Minibinder design against a gammaproteobacterial helix-turn-helix transcriptional regulator

The target was a helix-turn-helix transcriptional regulator from Gammaproteobacteria, possibly a single domain of the protein.

Target sequence: MRPECLTPFSEHWCVPTGDEVREIIRRTGLTGGQVAKKVGLTGNGASRTVRRWISGETDISYAIWGILCDIAGIQAIWREREGD

Starting binder sequence: SLNKLSKEERKNFVELLRRVVSIMMDMESKKKRKAFLKDFFKMYPSKEARDKFKSVEGEVELSKKEKKMMEEIIEFLQ

Modelled complex:
């Protein structure tokens, strides 16, 4: 997991790769469908949206990525590190 | 949807907004929070989708400081 996608929100934050998104979702223990529901994606296209993040076809938003990292137990990436 | 959210969906939207507010609390400026909201709400471009967030605003349990962040969300969605 690259550190540049685990930074506070700024122009320096790098969008995670599809593989990084897949790994974070795996760590949450949620299915793609459960992820879609948690982030307010409804209807027939909801799981496709999550699959597109995993494939790298579309970029995940910072908020959703940060929420998934928190659920996965990694960290609250939006917080400044100690000493800032 | 106008009134189409299931009980489970309402719970998920409430929880999602709670988390978004929590993220905003750790941002240093209104300008940064506005950019963050622009990034977040690009996932929900339609008025219908954005109205779902507005419909659950009052159901989110928030501290006094957190309510200021919610006000910024509602302002953004206007």
């Amino acid at each position: 997991m690259r550190p540049e996608c685990l930074t506070p929100f700024s122009e320096h934050w790098c969008v995670p790769t599809g593989d990084e998104v897949r790994e974070i979702i795996r760590r949450t223990g949620l299915t793609g469908g459960q992820v879609a529901k948690k982030v307010g994606l409804t209807g027939n296209g909801a799981s496709r949206t999550v699959r597109r993040w995993i494939s790298g076809e579309t970029d995940i938003s910072y908020a959703i990525w940060g929420i998934l990292c928190d659920i996965a137990g990694i960290q609250a990436i939006w917080r400044e590190r100690e000493g800032d | 949807s106008l009134n189409k959210l299931s009980k489970e969906e309402r719970k998920n939207f409430v929880e999602l907004l709670r988390r978004v507010v929590s993220i905003m609390m750790d941002m240093e400026s209104k300008k940064k929070r506005k950019a963050f909201l622009k990034d977040f709400f690009k996932m929900y471009p339609s008025k219908e989708a954005r109205d779902k967030f507005k419909s659950v605003e009052g159901e989110v349990e928030l501290s006094k400081k957190e309510k200021k962040m919610m006000e910024e969300i509602i302002e953004f969605l206007q």

All structures here were computer models, and every effect on binding was predicted from them rather than measured.

Trial 1 set D39→E + F40→Y against the incumbent, the best design so far, and the predicted advantage went to the incumbent by a wide margin. Both residues sat in the binder's second helix. D39 had hydrogen-bonded to the backbone of target Y62 and rested against target F9 and S61, while F40 had packed on target A63. The variant could not be placed on the target with confidence, so its contacts were unknown. A longer acid and an added hydroxyl may have been hard to fit so close to the target's backbone, but their effects could not be separated.

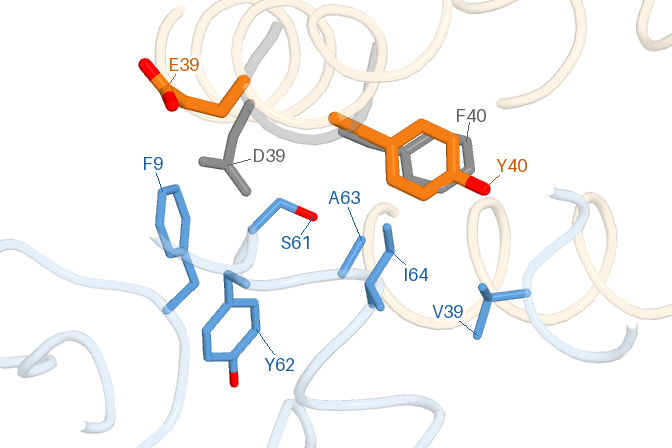
Binder mutations D39→E + F40→Y near target F9, S61, Y62 and A63, with old side chains in gray, new ones in orange and target residues in blue. Only one of the repeated predictions is pictured each time, with dashes for its possible hydrogen bonds; some don't hold up in repeat predictions, and the text doesn't count them.

In trial 2, I23→F + K32→D was predicted to be strongly affinity-reducing. I23, in the binder's first helix, had packed on target W78. The larger phenylalanine also reached target Y62, A63 and G66, and binder S22 gained a hydrogen bond to W78. Position 32 only grazed target F9 with either side chain, while binder N12 and D39 lost their packing on target K37 and F9, respectively. The ring may have disturbed the surrounding fit, though the charge reversal at 32 could also have been responsible.

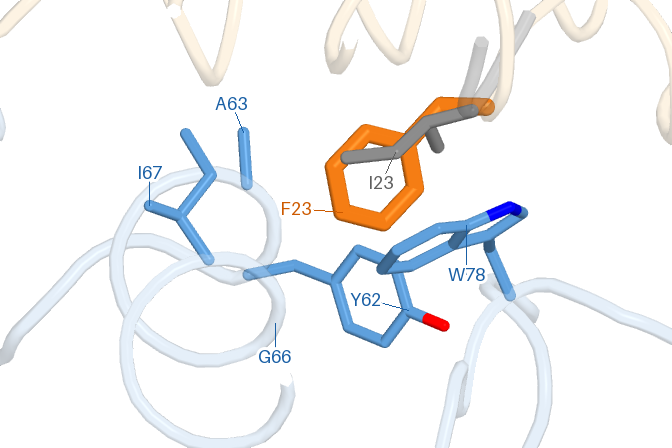
Binder mutation I23→F with target Y62, A63, G66, I67 and W78.

In trial 3, predicted binding deteriorated sharply after D39→W + M43→S. Binder M43, one helical turn beyond D39, had lain against target W53, S61 and I64. Modelling gave no reliable arrangement for the new complex. Tryptophan put a bulky ring in place of a small hydrogen-bond acceptor, and serine removed most of a nonpolar side chain, so either change could plausibly have hurt.

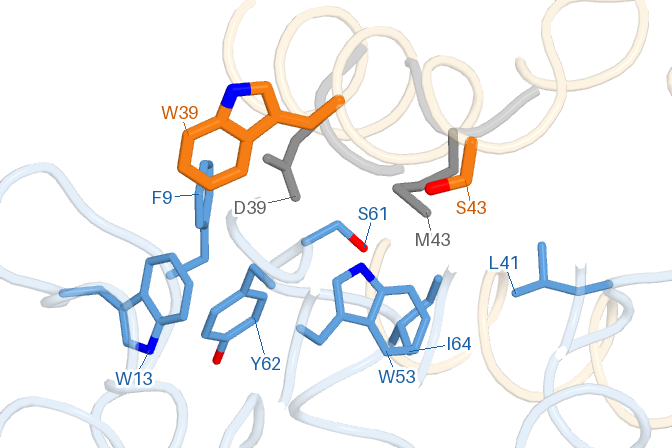
Binder mutations D39→W + M43→S with target F9, W53, S61, Y62 and I64.

Trial 4 compared F40→V with the incumbent, which held a large predicted advantage. Valine still packed on target A63, and binder Y44 even gained a contact with target G40, so the contacts alone did not explain the loss. Valine is smaller than phenylalanine and less suited to a helix, and it may have filled this part of the interface less completely.

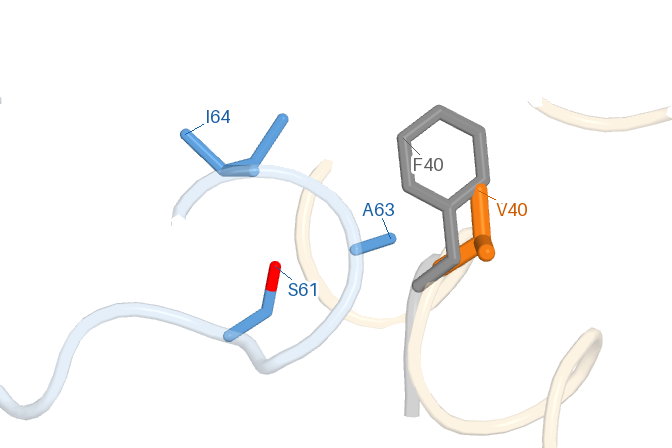
Binder mutation F40→V with target S61, A63 and I64.

Trial 5, E15→D + F40→S, was classed as affinity-reducing in the prediction. E15, in the binder's first helix, had formed a salt bridge with target K38. Aspartate kept the charge but, being one carbon shorter, made no lasting contact. Serine at 40 only brushed target S61 and A63, and binder L16 lost its packing on target V39. Both mutations removed an interaction, and their shares of the loss were unknown.

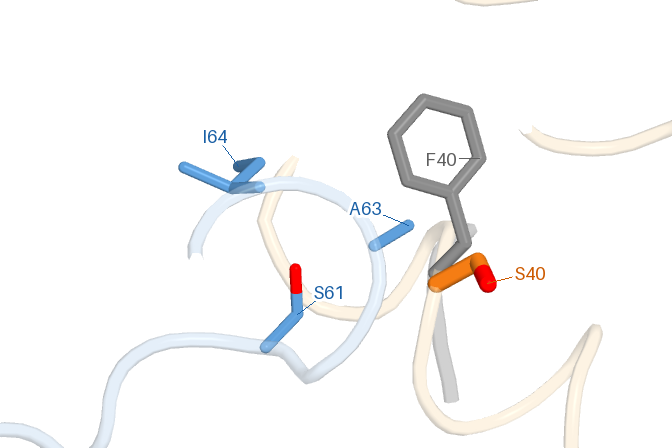
Binder mutation F40→S with target S61, A63 and I64.

In trial 6, modelled binding remained comparable after I23→V. Valine, one carbon smaller, preserved the packing on target W78. Binder D39 gained a hydrogen bond to the backbone of target A63 but lost contact with target S61, and binder R19 came away from target I67. A slightly smaller branched side chain seemed sufficient here, but the tie left the incumbent and its I23 in place.

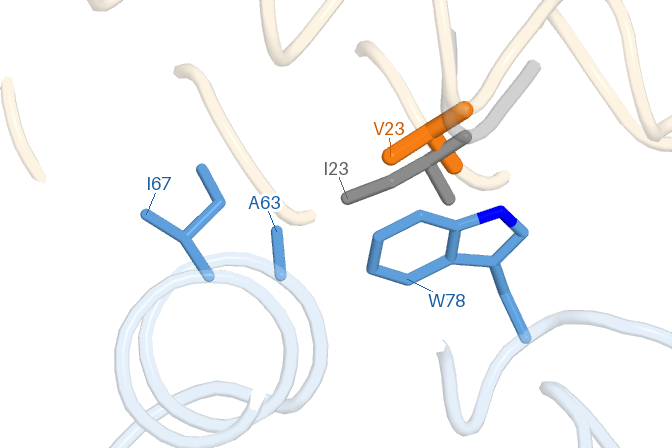
Binder mutation I23→V with target A63, I67 and W78.

In trial 7, D39→Q against the incumbent, the prediction heavily favored the incumbent. Glutamine kept the contact with target S61 but lost both the packing on target F9 and the hydrogen bond to the backbone of target Y62. This was the first change made at 39 alone. It suggested that aspartate's short reach and negative charge suited the spot, near the start of a target helix, where backbone NH groups are typically free to bond.

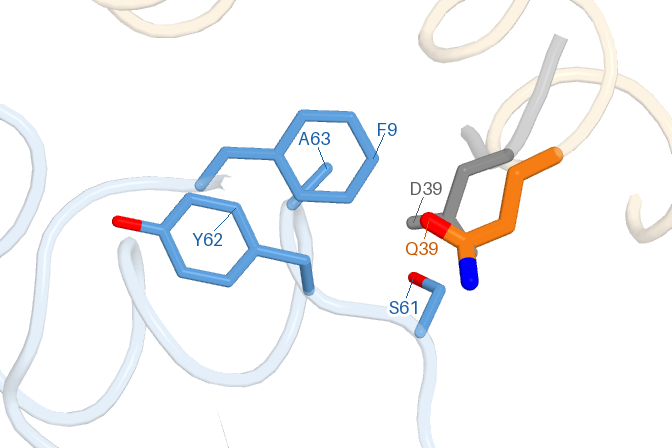
Binder mutation D39→Q with target F9, S61, Y62 and A63.

For trial 8, E15→M + K32→R, the computed verdict was affinity-reducing. Methionine could not form the salt bridge with target K38 and hardly met that residue. Arginine at 32 did more than lysine had, packing on target F9 and S10 and pairing with target E11. However, binder D26 lost its hydrogen bond to target W78 and its salt bridge with target R79. The new charge pair apparently did not make up for the interactions lost.

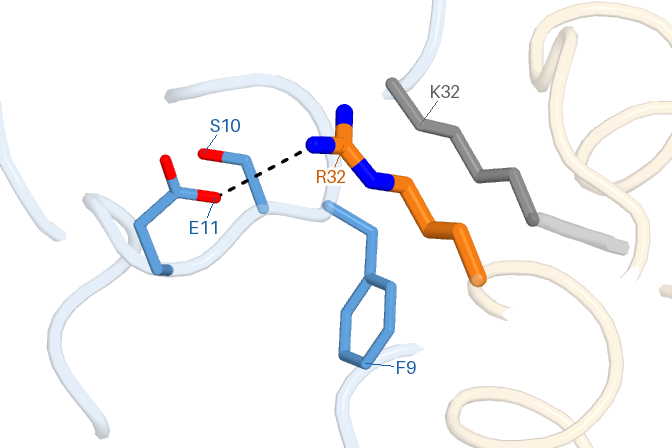
Binder mutation K32→R with target F9, S10 and E11.

In trial 9, binding was predicted to deteriorate after M27→V. M27, in the loop after the binder's first helix, had packed on target F9, which the shorter valine scarcely reached. Binder N12 also lost its contact with target K37. Methionine's long, flexible side chain probably suited the distance to the aromatic ring better in this design.

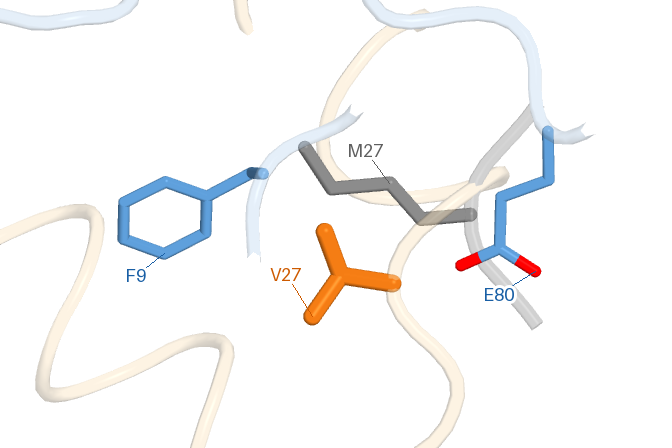
Binder mutation M27→V with target F9 and E80.

Trial 10 set A35→R + E75→N against the incumbent, and the predicted advantage went to the variant. A35, in the binder's second helix, had packed on target F9, whereas arginine touched it only lightly. Position 75, in the fourth helix, had no persistent target contact before or after. The contacts therefore did not explain the gain. Both mutations made the binder more positive, which may have mattered, but neither was tested alone. The pair was carried forward in the new incumbent.

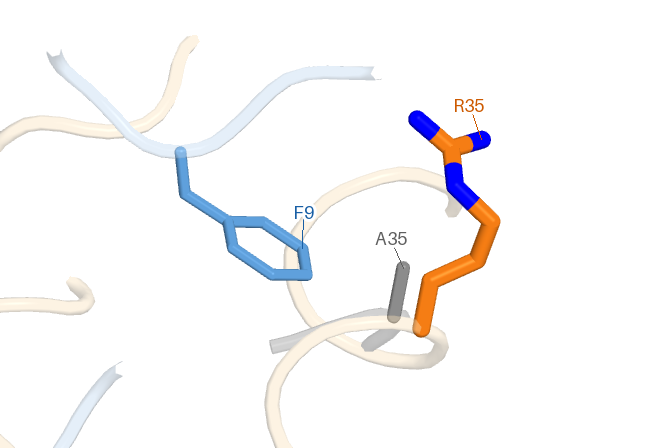
Binder mutation A35→R with target F9.

Trial 11, K32→E, came out as affinity-reducing in the model. Like lysine, glutamate made only glancing contact with target F9. Elsewhere, binder N12 lost target K37 and K38, binder I23 lost target A63, and binder Y44 gained target G40. An acid at 32 may have been unfavorable near target E11, which arginine had reached in trial 8, although no direct contact showed this.

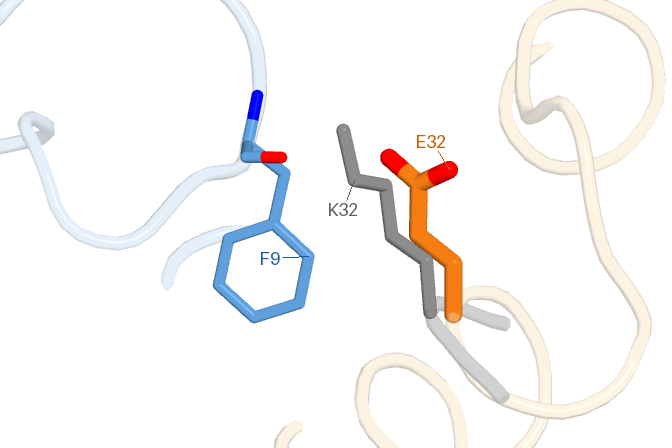
Binder mutation K32→E with target F9.

In trial 12, predicted binding improved after L2→P + M43→E. Position 2, at the binder's N-terminal end, made no regular contact with the target as either residue. Glutamate at 43 retained methionine's packing on target W53 and I64 but not on S61, and binder N12 lost its contact with target K38. No new contact accounted for the gain. Glutamate's carbon stem may have supplied enough packing while its charged tip stayed in water, but the proline could also have contributed. Both mutations joined the incumbent.

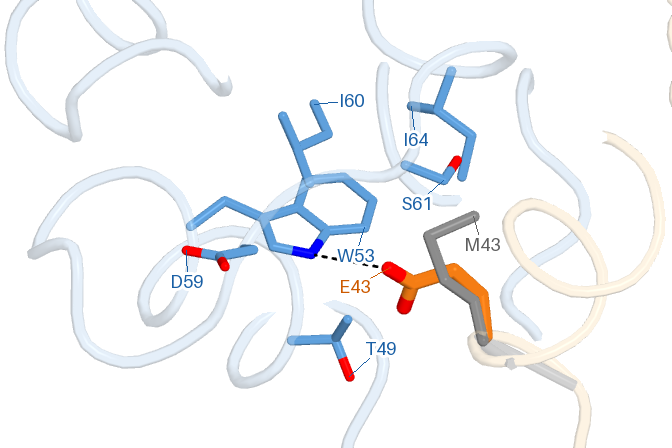
Binder mutation M43→E with target W53, S61 and I64.

Trial 13 compared D39→Q + F40→Y with the updated incumbent, which came out far ahead in the prediction. Glutamine again stayed against target S61 and lost the hydrogen bond to the target Y62 backbone. Tyrosine kept the packing that F40 now made on target A63 and I64, and added I67. Because D39→Q alone had brought a large predicted loss in trial 7, this result said little about tyrosine, except that it did not rescue the design.

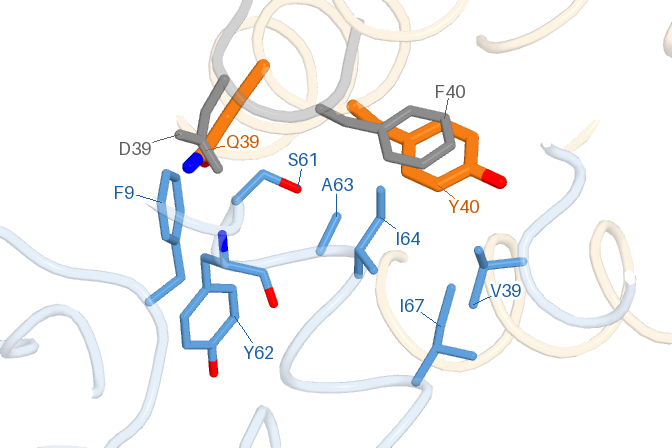
Binder mutations D39→Q + F40→Y with target S61, Y62, A63, I64 and I67.

In trial 14, K32→I + F40→T was predicted to be affinity-reducing. Isoleucine packed on target F9, as K32 did in this incumbent. Threonine kept target A63 but lost I64, while binder N12 and L16 gained contacts with target K38 and I67, respectively. The result fitted a need for a large nonpolar side chain at 40, though removing the charge at 32 may have played a part.

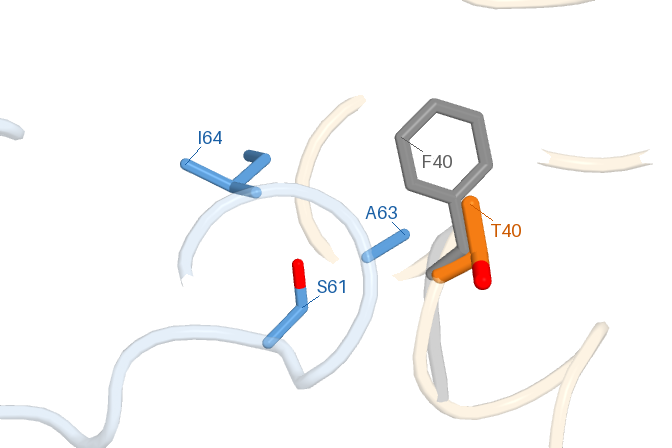
Binder mutation F40→T with target S61, A63 and I64.

In trial 15, computed binding fell steeply after D39→R. Arginine lost the hydrogen bond to the target Y62 backbone and only skimmed target I60 and S61. Binder D26 also lost its salt bridge with target R79, although binder S22 picked up a hydrogen bond to target W78. A long, positive hydrogen-bond donor was presumably a poor match for a site that had held a short, negative acceptor.

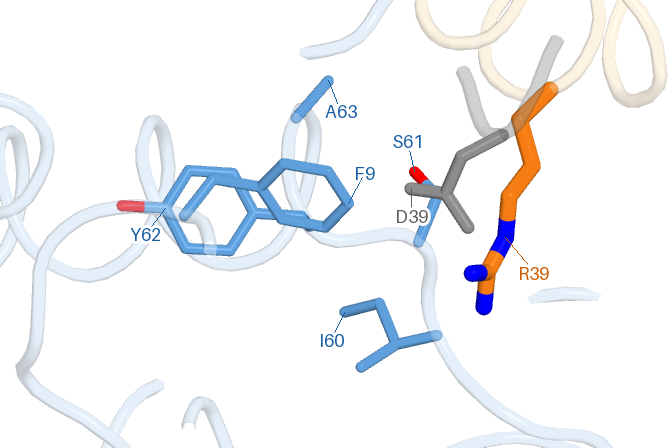
Binder mutation D39→R with target I60, S61, Y62 and A63.

In trial 16, Y44→W against the incumbent, the incumbent had a large predicted advantage. Y44, in the loop after the binder's second helix, had hydrogen-bonded to the backbone of target V39 and packed on target G40 and L41. Tryptophan packed on all three and bonded to the backbone of G40 instead. The variant was not short of contacts, so the inference was that tyrosine's narrower ring and the position of its hydroxyl fitted this turn of the target better.

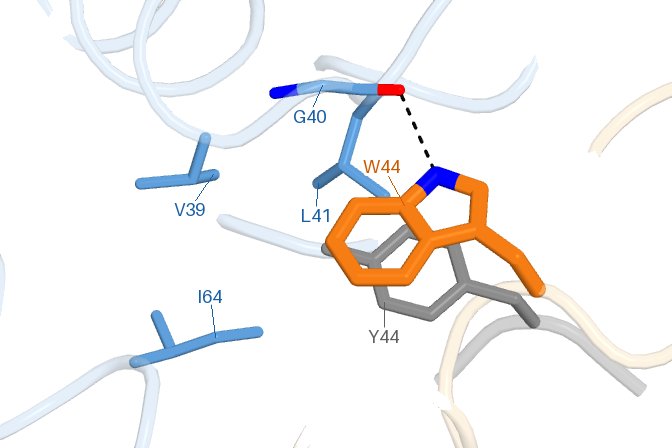
Binder mutation Y44→W with target V39, G40, L41 and I64.

Trial 17, D39→E + K42→G, was classed as strongly affinity-reducing in the prediction. Glutamate packed on target F9 but lost target S61 and the bond to the Y62 backbone, suggesting that charge without the right length could not hold that bond. Binder K42 had hydrogen-bonded to the backbone of target D59 and packed on S61. Glycine did neither and may also have loosened the second helix, so the loss could not be assigned to one mutation.

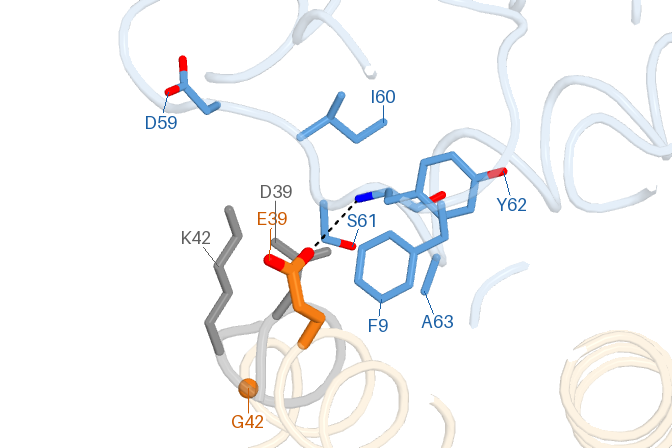
Binder mutations D39→E + K42→G with target F9, D59, S61 and Y62.

In trial 18, modelled binding deteriorated greatly after F40→N. Asparagine formed hydrogen bonds to target S61 and to the backbone of target Y62 and A63, but gave up the packing on target I64. Binder D39 lost its own bond to Y62, and binder K42 and E43 lost target S61 and I64, respectively. The new polar group seemed to compete with D39 while leaving a nonpolar patch less well covered.

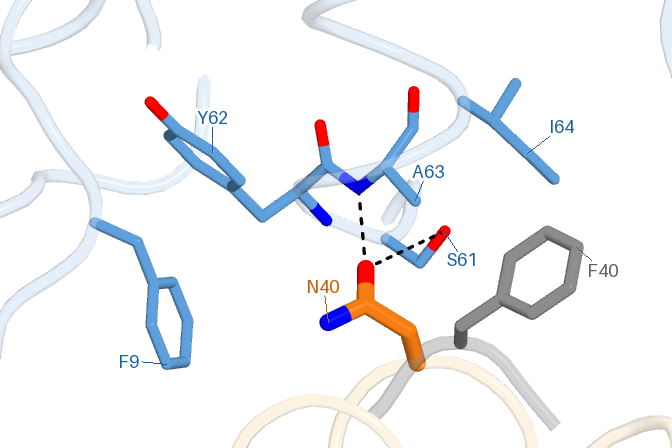
Binder mutation F40→N with target S61, Y62, A63 and I64.

Trial 19 set F36→Y against the incumbent, and the prediction favored the variant. F36, in the binder's second helix, had packed on target F9, Y62 and A63, whereas tyrosine kept only A63. Binder F40 gained target I67, while binder M27, K42 and E43 lost target F9, S61 and W53, respectively. The hydroxyl made no identified hydrogen bond to the target, and the contacts offered no clear explanation. A small shift of the helix may have seated F40 better. The mutation was kept.

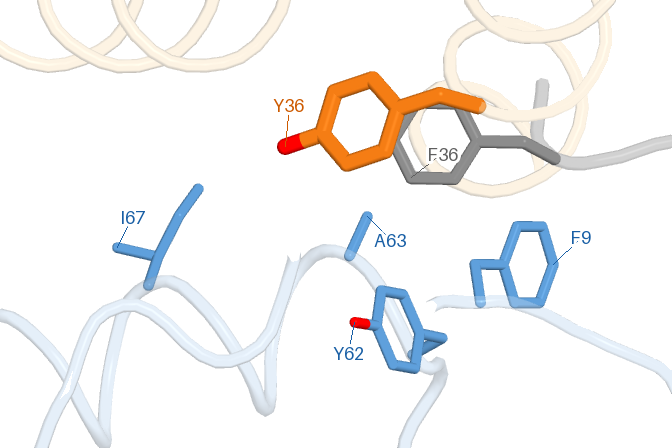
Binder mutation F36→Y with target F9, Y62, A63 and I67.

The best design overall was the trial 19 variant, carrying L2→P + A35→R + F36→Y + M43→E + E75→N. It was predicted to bind far better than the starting design, and its interface was modelled with confidence.

Final binder sequence: SPNKLSKEERKNFVELLRRVVSIMMDMESKKKRKRYLKDFFKEYPSKEARDKFKSVEGEVELSKKEKKMMEEIINFLQ

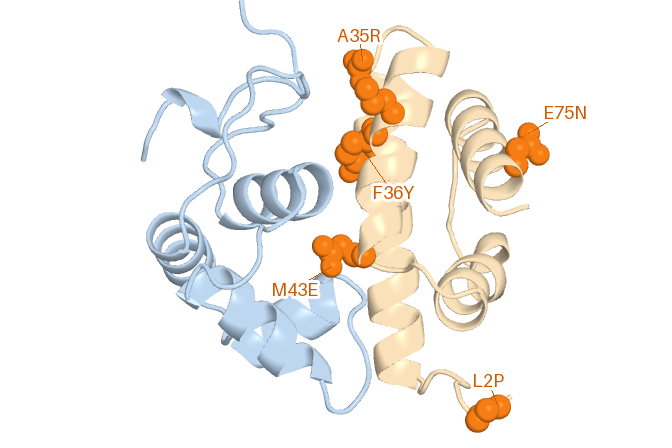
The whole final complex, with the target in pale blue, the binder in pale orange and side chains that differ from the start as orange spheres.

The predictions favored a binder whose second helix met the target's S61 to I67 stretch with aspartate at 39 and phenylalanine at 40. In the final model, D39 hydrogen-bonded to the backbone of target Y62 and A63, and F40 covered target A63, I64 and I67. Tyrosine was preferred to phenylalanine at binder position 36, and to tryptophan at 44, where it bonded to the backbone of target V39. Binder R35 lay on target F9 and binder E43 on target I64, but each was favored only as part of a pair of mutations.

Along the binder's first helix, the favored design placed charges opposite complementary target residues: E8 with K37, E15 with K38, R19 with D70, and D26 with R79. Between them, binder F13 packed on target G40 and T42, L16 on target V39, and I23 on target I67 and W78, with valine an apparently equal choice at 23. Binder K52 added a hydrogen bond to target T42. Of these positions, only 15 and 23 were varied.

The predictions argued against longer or bulkier residues at binder position 39, small or polar ones at 40, tryptophan at 44, valine at 27 and glutamate at 32. Designs that gave up the E15 salt bridge also fared worse, though always with a second mutation present. Extra contacts were a poor guide to predicted affinity, particularly when they came at the cost of the backbone hydrogen bonds made by binder D39 and Y44.